# A nanobody against a helix and strand of an EthD family reductase

A glutamine sits in a loop just ahead of a strand in the target, an EthD family reductase, where its amide can both donate and accept hydrogen bonds. The strand carries leucines, and an alanine-rich helix completes the site. The binder is a nanobody, with binding loops CDR1, CDR2 and CDR3.

Target sequence: MIRITGTYVWREGARFDHETYEREHMALTRELLTPLGLTRLEAERFLHPKGPRAGEPVAATNAYFASLEQAQAALAQAGAQLAAHVAQYTDLQPQLRLSQLTSIA

Starting nanobody: QVQLQESGGGLVQPGGSLRLSCAASGFTFSKASMSWVRQAPGEGREWVSVISPNGGTTYYVDSVKGRFTIARDNVKNTLYLLMDSLKSDDTAVYYCAKWSIDLGLNYYFYWGQGTQVTVSS

The two are predicted to dock like this:
Amino acid sequence: MIRITGTYVWREGARFDHETYEREHMALTRELLTPLGLTRLEAERFLHPKGPRAGEPVAATNAYFASLEQAQAALAQAGAQLAAHVAQYTDLQPQLRLSQLTSIA
Amino acid sequence: QVQLQESGGGLVQPGGSLRLSCAASGFTFSKASMSWVRQAPGEGREWVSVISPNGGTTYYVDSVKGRFTIARDNVKNTLYLLMDSLKSDDTAVYYCAKWSIDLGLNYYFYWGQGTQVTVSS
């Protein structure tokens, strides 16, 4: 199983609208990626009781695919539309990672 | 080398129309997602519209929905933005942009030099 993670790291003076991200961006992501092999989608909100400090993560998207080929195709085909939508909820740029998952338990 | 050349900007009155063009070379145009991005004076960049490689999927920012149409001609390697019912808020430099992501998951847009659109009463 392959996972694409996009992590938003806080910067002093940044803006992040969690409500728009979790509803509108996640709905768009599911719509665009489902026909490209998306099997699971998660939005993480990192908890900061006193507010985030620069360098700390505030949100992350986790998108799951059965194969590396599907994950790479999804980024190539849908990445531009997803990147264009980011400005609607944040002035941060997500840091992307790709990982292979092995189920242990 | 990726080259993007915008044209078709100009001065129009409110309610008027323009067609922007972007001539593309240096890459396989039919395999690339393409965008129009605008920047008004003193403001950040705003993604106006995005079109998929085959043209089957489009995105528009809410402020232009129903007024602007993105299109592409994969034979002529040309991207278009048809702008109708123009408003003063549409005044900006409009850029053609190409999406890219490499095997290391670094992503970026290639940009043209832009074409000025001015809507004034």

That glutamine, target Q93, initially hydrogen bonds to binder Y107. Binder L105 lies against the strand, while binder W47, V50, Y59, W99 and I101 meet the helix. Every structure and outcome here comes from computational prediction, with nothing measured. Each design mutates the parent, meaning the best nanobody so far.

## 1. Y107W

Y107 in CDR3 hydrogen bonds to target Q93 and rests against Q93 and L96. With tryptophan here, the design ranks higher and becomes the parent.

W107 extends the packing to target A83 and P94, bonds through its backbone to Q93, and donates a hydrogen bond to the P94 backbone. Binder W99 also gains a bond to the target L75 backbone. The larger ring probably helps by spanning helix and loop.

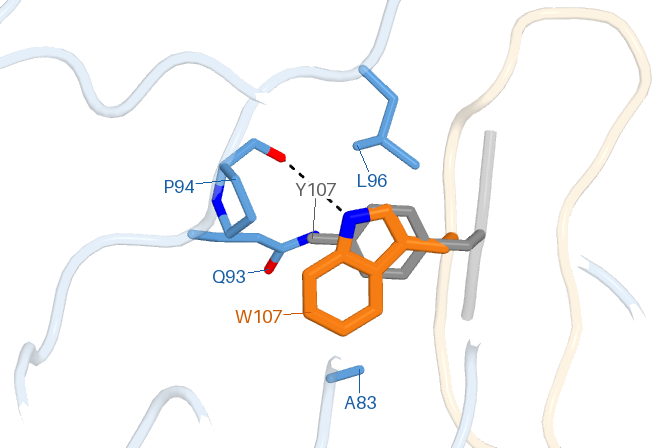
Y107W with target A83, Q93, P94 and L96, showing the old side chain in gray, the new in orange and target residues in blue. Only one of the repeated predictions is pictured each time, with dashes for its possible hydrogen bonds; only those that persist from model to model count as bonds in the text.

## 2. T57S and F109Y

T57 in CDR2 has no lasting target contact, while F109 in CDR3 lies against target A80 and A83. The pair is predicted to be helpful, and both mutations are carried forward.

S57 grazes target Q81, and Y109 brushes target A83 and A84. Binder W47 gains target A87 and binder V50 gains A80, but binder S33 and P53 lose target Q77, and W99 loses its hydrogen bond. A resettling along the helix may explain the gain, which cannot be assigned to either mutation.

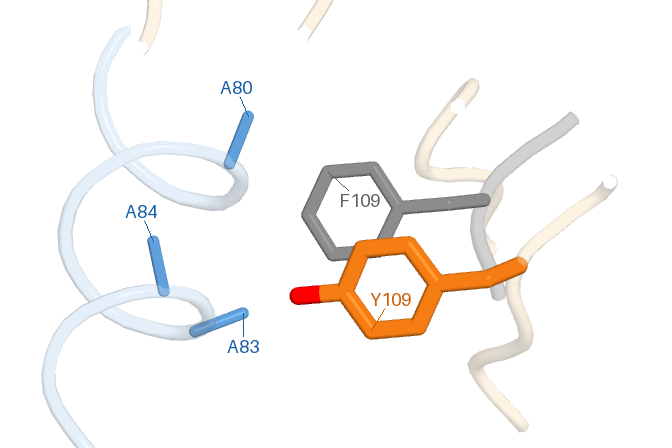
F109Y beside target A80, A83 and A84.

## 3. L105N

L105 in CDR3 covers L96, R97 and L98 of the target strand. Asparagine is predicted to weaken binding greatly, so the parent stays.

N105 finds no steady partner and the pose shifts, bringing binder W99 against target L75 and binder N106 against Q93. A polar amide is probably a poor substitute for leucine's hydrophobic packing in this version of the loop.

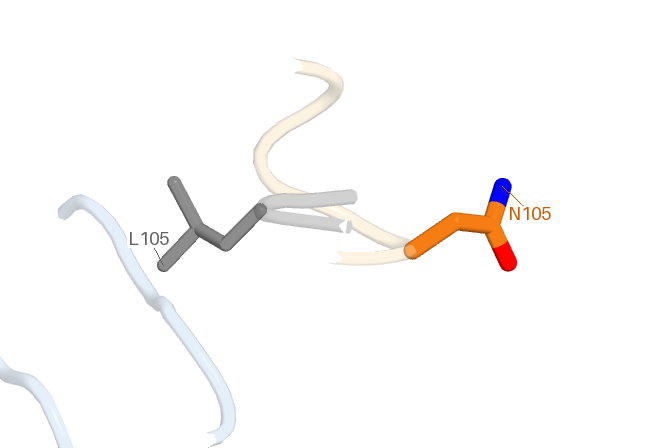
L105N, with the old binder laid onto the new pose and no target residue near enough to draw.

## 4. W99F

W99 in CDR3 lies over target G79, A80 and A83. The phenylalanine design ranks lower and is set aside.

F99 touches the same residues, while binder S57 gains a hydrogen bond to target Q81 and binder W47 loses A87. Glycine and alanine leave a flat helix face, which the smaller ring may cover less fully.

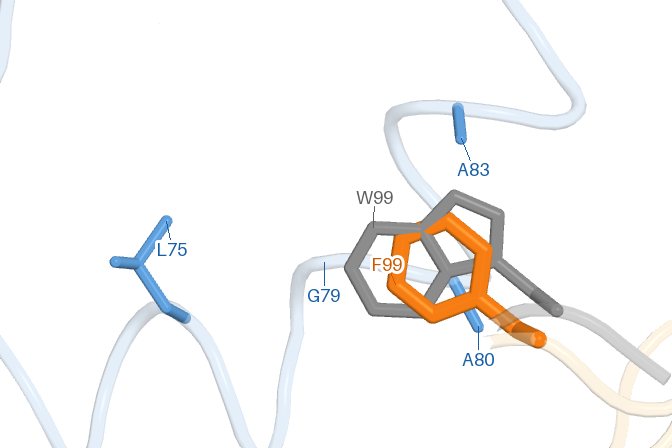
W99F beside target L75, G79, A80 and A83.

## 5. W99F and L105N

This design replaces both W99, on the target helix, and L105, on the strand. It ranks far lower than the parent and is dropped.

F99 retains target G79, A80 and A83, and N105 makes a backbone-to-backbone hydrogen bond with target L96. That bond apparently cannot repay the lost hydrophobic surface.

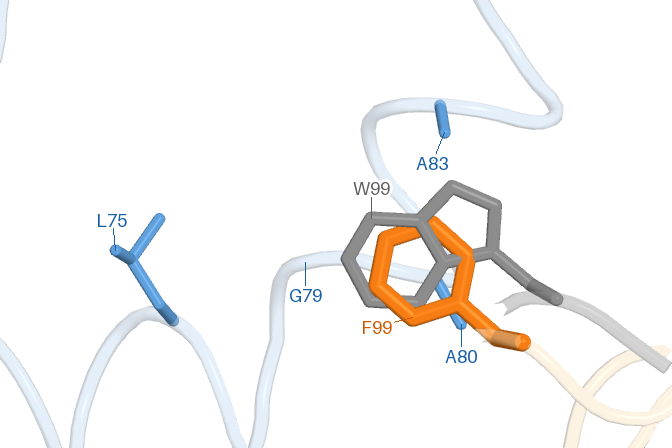
W99F in the double mutant, with target L75, G79, A80 and A83.

## 6. V50I and I101W

V50 in CDR2 meets target A80 and Q81, and I101 in CDR3 meets target L75. Enlarging both is predicted to be harmful, and neither mutation is kept.

The new side chains keep the same partners. Binder S33, P53 and L103 gain contacts, but binder L105 leaves target L96 and R97, and binder W47 leaves A87. The extra bulk may displace neighbours, though neither mutation can be singled out.

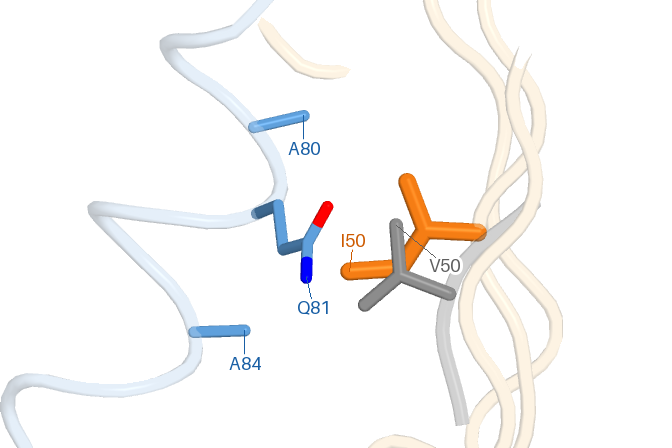
V50I beside target A80, Q81 and A84.

## 7. W99F, L105N and N106S

W99 rests on the target helix and L105 on the strand, while their CDR3 neighbour N106 has no stable contact. Together, the mutations are predicted to strengthen binding, and this design becomes the parent.

F99 and N105 make the same contacts as in design 5. S106 nestles against target Q93 and hydrogen bonds to it and to the P94 backbone. On the helix, binder S33 bonds to the target A76 backbone, and binder P53 meets A76 and Q77.

Only N106S separates this design from design 5, so serine makes the difference in this background. Its short hydroxyl side chain probably lets CDR3 settle close enough for hydrogen bonds to replace the leucine packing. Whether the other two mutations contribute once serine is present remains untested.

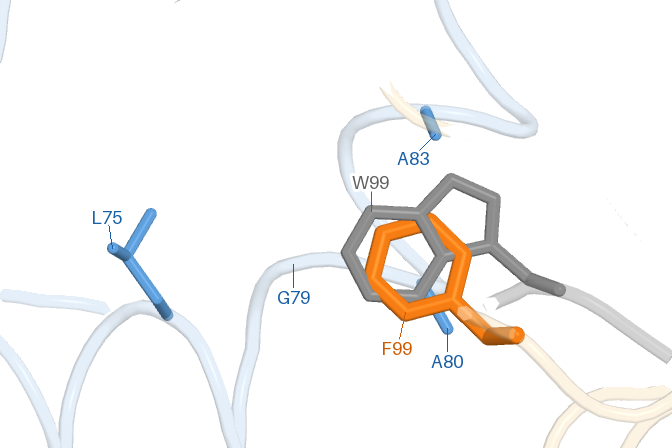
W99F in the triple mutant, with target L75, G79, A80 and A83.

## 8. N54D, Y59R and S106N

In CDR2, N54 skims target Q77 and Y59 leans on target Q81; S106 bonds to target Q93 and P94. The design ranks far lower, leaving the parent in place.

D54 has no steady contact, while R59 forms a salt bridge with target E31 and touches L32. N106 only grazes the target, and binder G104 loses its bond to target Q95. Losing serine is a plausible cause, given designs 5 and 7, although the new charges may contribute.

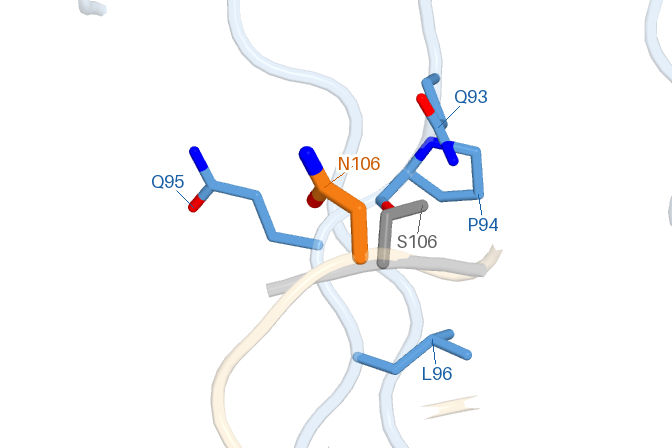
S106N beside target Q93, P94, Q95 and L96.

## 9. S57A, L103V and S106Q

S57 lightly touches target Q81, L103 in CDR3 sits against target L96 and L98, and S106 bonds to the target loop. The combination is predicted to be very harmful and is discarded.

No reliable pose emerges, so new contacts cannot be read. Glutamine may be too long for serine's place, or valine too short to cover the strand leucines.

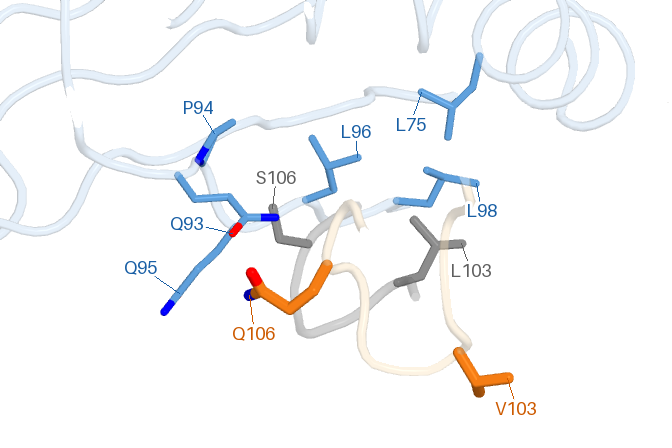
S106Q and L103V with target L75, Q93, P94, Q95, L96 and L98.

## 10. L103P, N105G and S106D

L103 contacts the target's strand leucines, N105 pairs with the target L96 backbone, and S106 bonds to target Q93 and P94. Predicted binding weakens sharply, and the parent is retained.

The complex cannot be modelled with confidence. Proline restricts the backbone, glycine loosens it and aspartate adds charge, so any of them could disturb this stretch of CDR3.

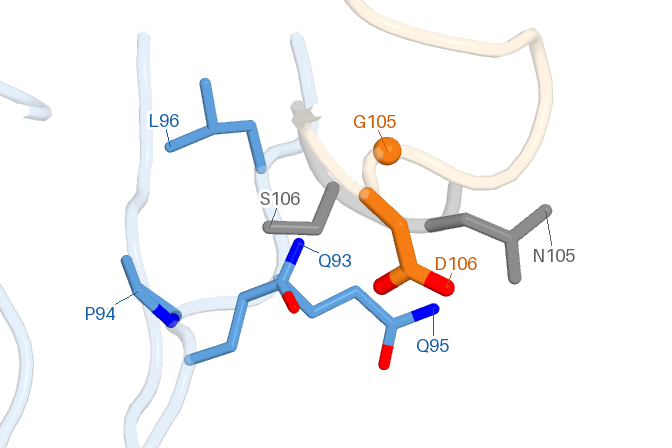
S106D and N105G with target Q93, P94, Q95 and L96.

## 11. P53N, L103I and S106M

P53 in CDR2 rests on target A76 and Q77, L103 on target L96 and L98, and S106 bonds to the target loop. This design ranks far below the parent and is not kept.

N53 loses the helix, and I103 retains only target L98. M106 touches target Q93 and Q95 without serine's hydrogen bonds, and binder G104 no longer bonds to Q95. Losses on both sides of the site probably add up.

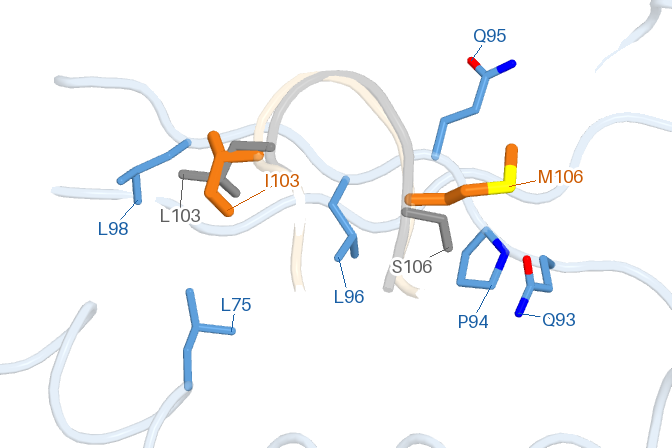
S106M and L103I with target L75, Q93, P94, Q95, L96 and L98.

## 12. N105M

N105 hydrogen bonds to target L96, backbone to backbone. Methionine ranks lower, so asparagine stays.

M105 makes the same bond, and the contacts do not explain the difference. Asparagine may better suit the loop shape adopted alongside binder S106.

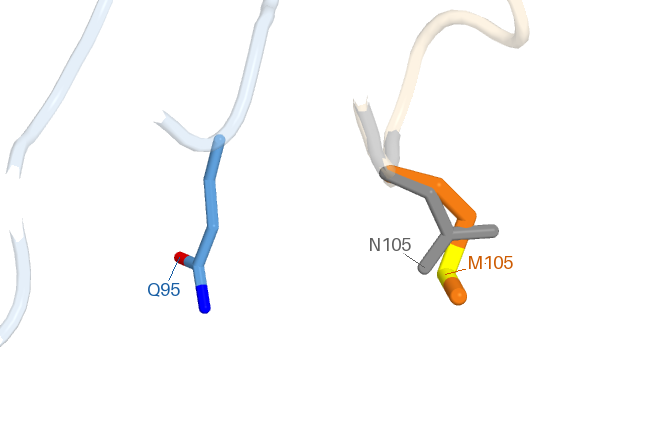
N105M beside target Q95.

## 13. S33I, S106Y and W107N

S33 in CDR1 bonds to the target A76 backbone, S106 bonds to the target loop, and W107 covers target A83, V86, Q93 and P94. Replacing them is predicted to weaken binding greatly, and the parent stands.

The pose is uncertain. Two small hydrogen-bonding residues become bulky and a broad ring disappears, so both crowding and lost packing are plausible.

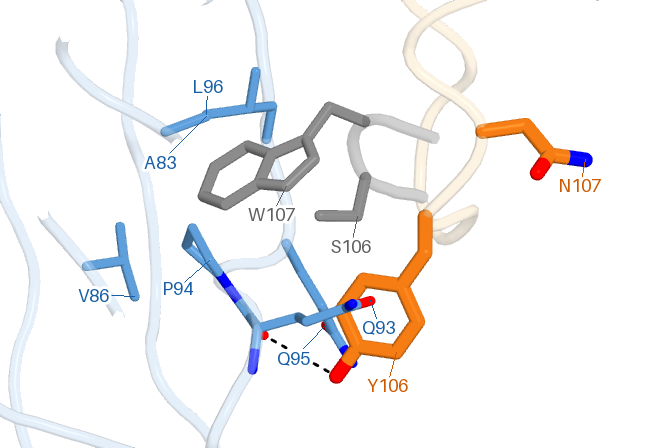
S106Y and W107N with target A83, V86, Q93, P94, Q95 and L96.

## 14. S33L

Here S33, with its bond to the target A76 backbone, changes alone. Leucine is predicted to be very harmful and is not adopted.

The nanobody has no dependable placement. Leucine lacks the hydroxyl and probably needs more room than exists so near the helix backbone.

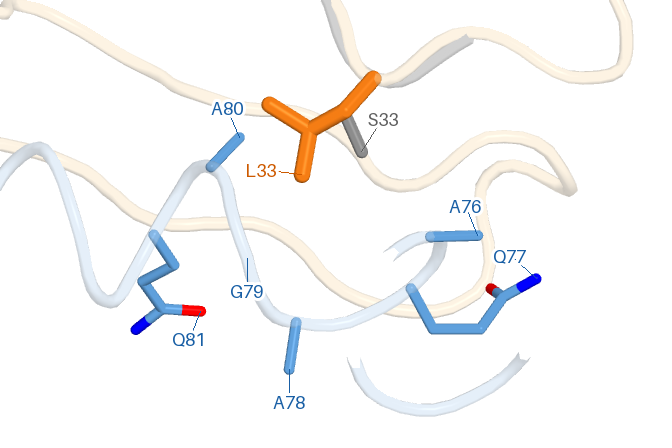
S33L laid onto the parent's pose, with target A76, Q77, A78, G79, A80 and Q81.

## 15. I101M

I101 presses against target L75. The methionine design ranks far lower, and isoleucine remains.

M101 keeps target L75 and adds L96, so the contacts do not account for the drop. A flexible chain may support CDR3 less well than branched isoleucine.

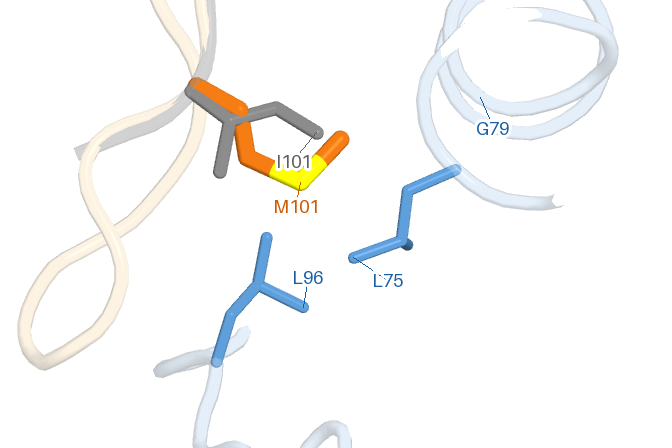
I101M beside target L75, G79 and L96.

## 16. Y109R

Y109 makes only glancing contact with target A80, A83 and A84. Arginine is predicted to weaken binding severely and is rejected.

No trustworthy pose results. These alanines offer a charge no partner, and the aromatic ring may also brace the nanobody's own loop.

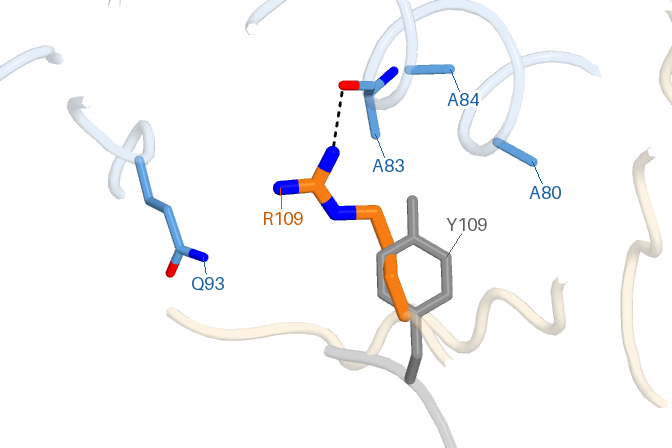
Y109R with target A80, A83, A84 and Q93.

## 17. W107Y

W107 spans target A83, V86, Q93 and P94, with a backbone bond to Q93. Restoring the original tyrosine is predicted to be harmful, so tryptophan stays.

Y107 keeps most of these contacts but trades target V86 for L96. Binder S106 loses its bond to target Q93, binder G104 its bond to Q95, and binder P53 its contact with A76. In agreement with design 1, the larger ring seems to fit better, and it may also position its neighbours.

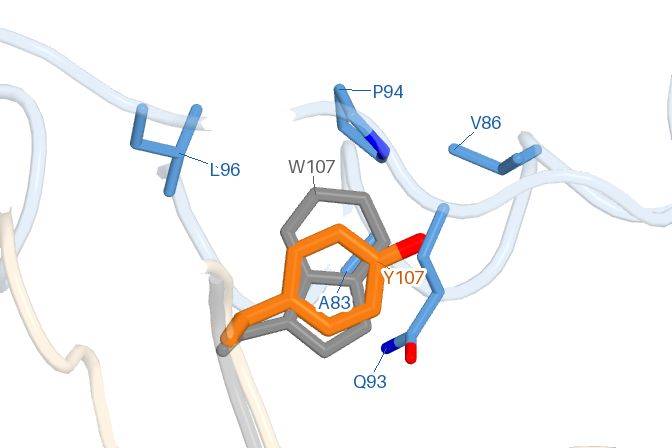
W107Y with target A83, V86, Q93, P94 and L96.

## 18. S57N, I101N and N105H

S57 brushes target Q81, I101 rests on target L75, and N105 pairs with the target L96 backbone. The design ranks far lower, and the parent is unchanged.

Its binding geometry is unresolved. Placing a polar amide against target L75 is a likely cost, but the three effects cannot be separated.

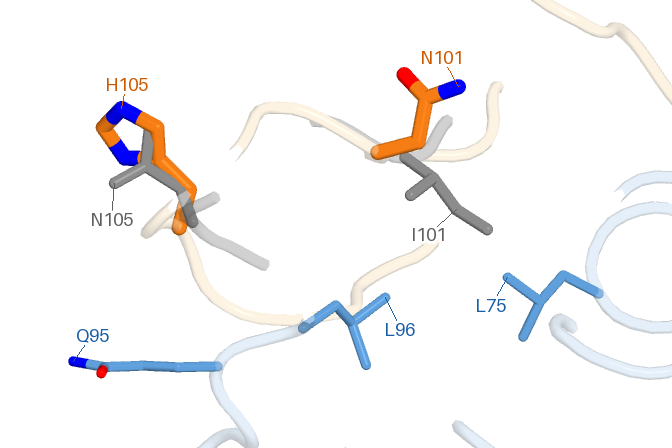
N105H and I101N with target L75, Q95 and L96.

## What this target wants from a binder

Design 7 is the best overall and ranks far higher than the start, with a confidently predicted interface. It carries T57S, W99F, L105N, N106S, Y107W and F109Y.

Final nanobody: QVQLQESGGGLVQPGGSLRLSCAASGFTFSKASMSWVRQAPGEGREWVSVISPNGGSTYYVDSVKGRFTIARDNVKNTLYLLMDSLKSDDTAVYYCAKFSIDLGNSWYYYWGQGTQVTVSS

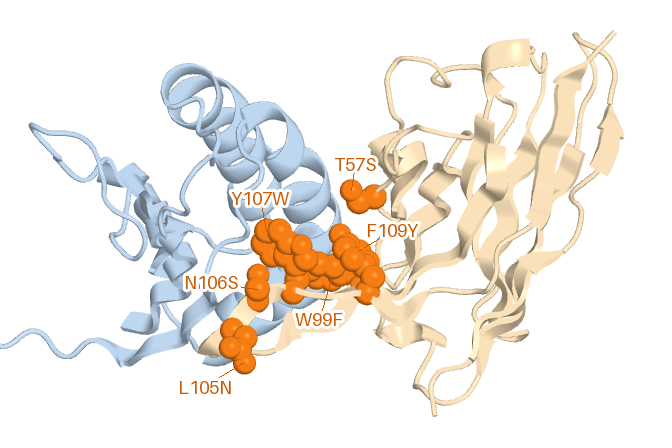
The whole final complex, with the target in pale blue, the binder in pale orange and side chains that differ from the start as orange spheres.

Along the target's loop and strand, the predictions favor a closely fitted CDR3. Serine at binder position 106 bonds to target Q93 and P94, and tryptophan at 107 bridges that loop to target A83 and V86. The backbones of binder G104 and N105 pair with target L96, while binder L103 covers L96 and L98. Position 105 depends on context: leucine outranks asparagine beside N106, whereas asparagine outranks methionine beside S106.

Along the helix, the predictions favor a small hydroxyl at binder position 33, isoleucine at 101 against target L75, and an aromatic ring at 109. Another ring at 99 covers the flat helix face, although the final phenylalanine ranks below tryptophan when tested alone. Binder W47, V50, P53 and Y59 complete the packing.

The predictions disfavor bulk at 33, methionine at 101, a smaller residue at 107 and arginine at 109. Every design that replaces S106 also ranks far lower, though always with other mutations present. An added contact, even a salt bridge, does not ensure better predicted binding when the close fit of CDR3 is lost.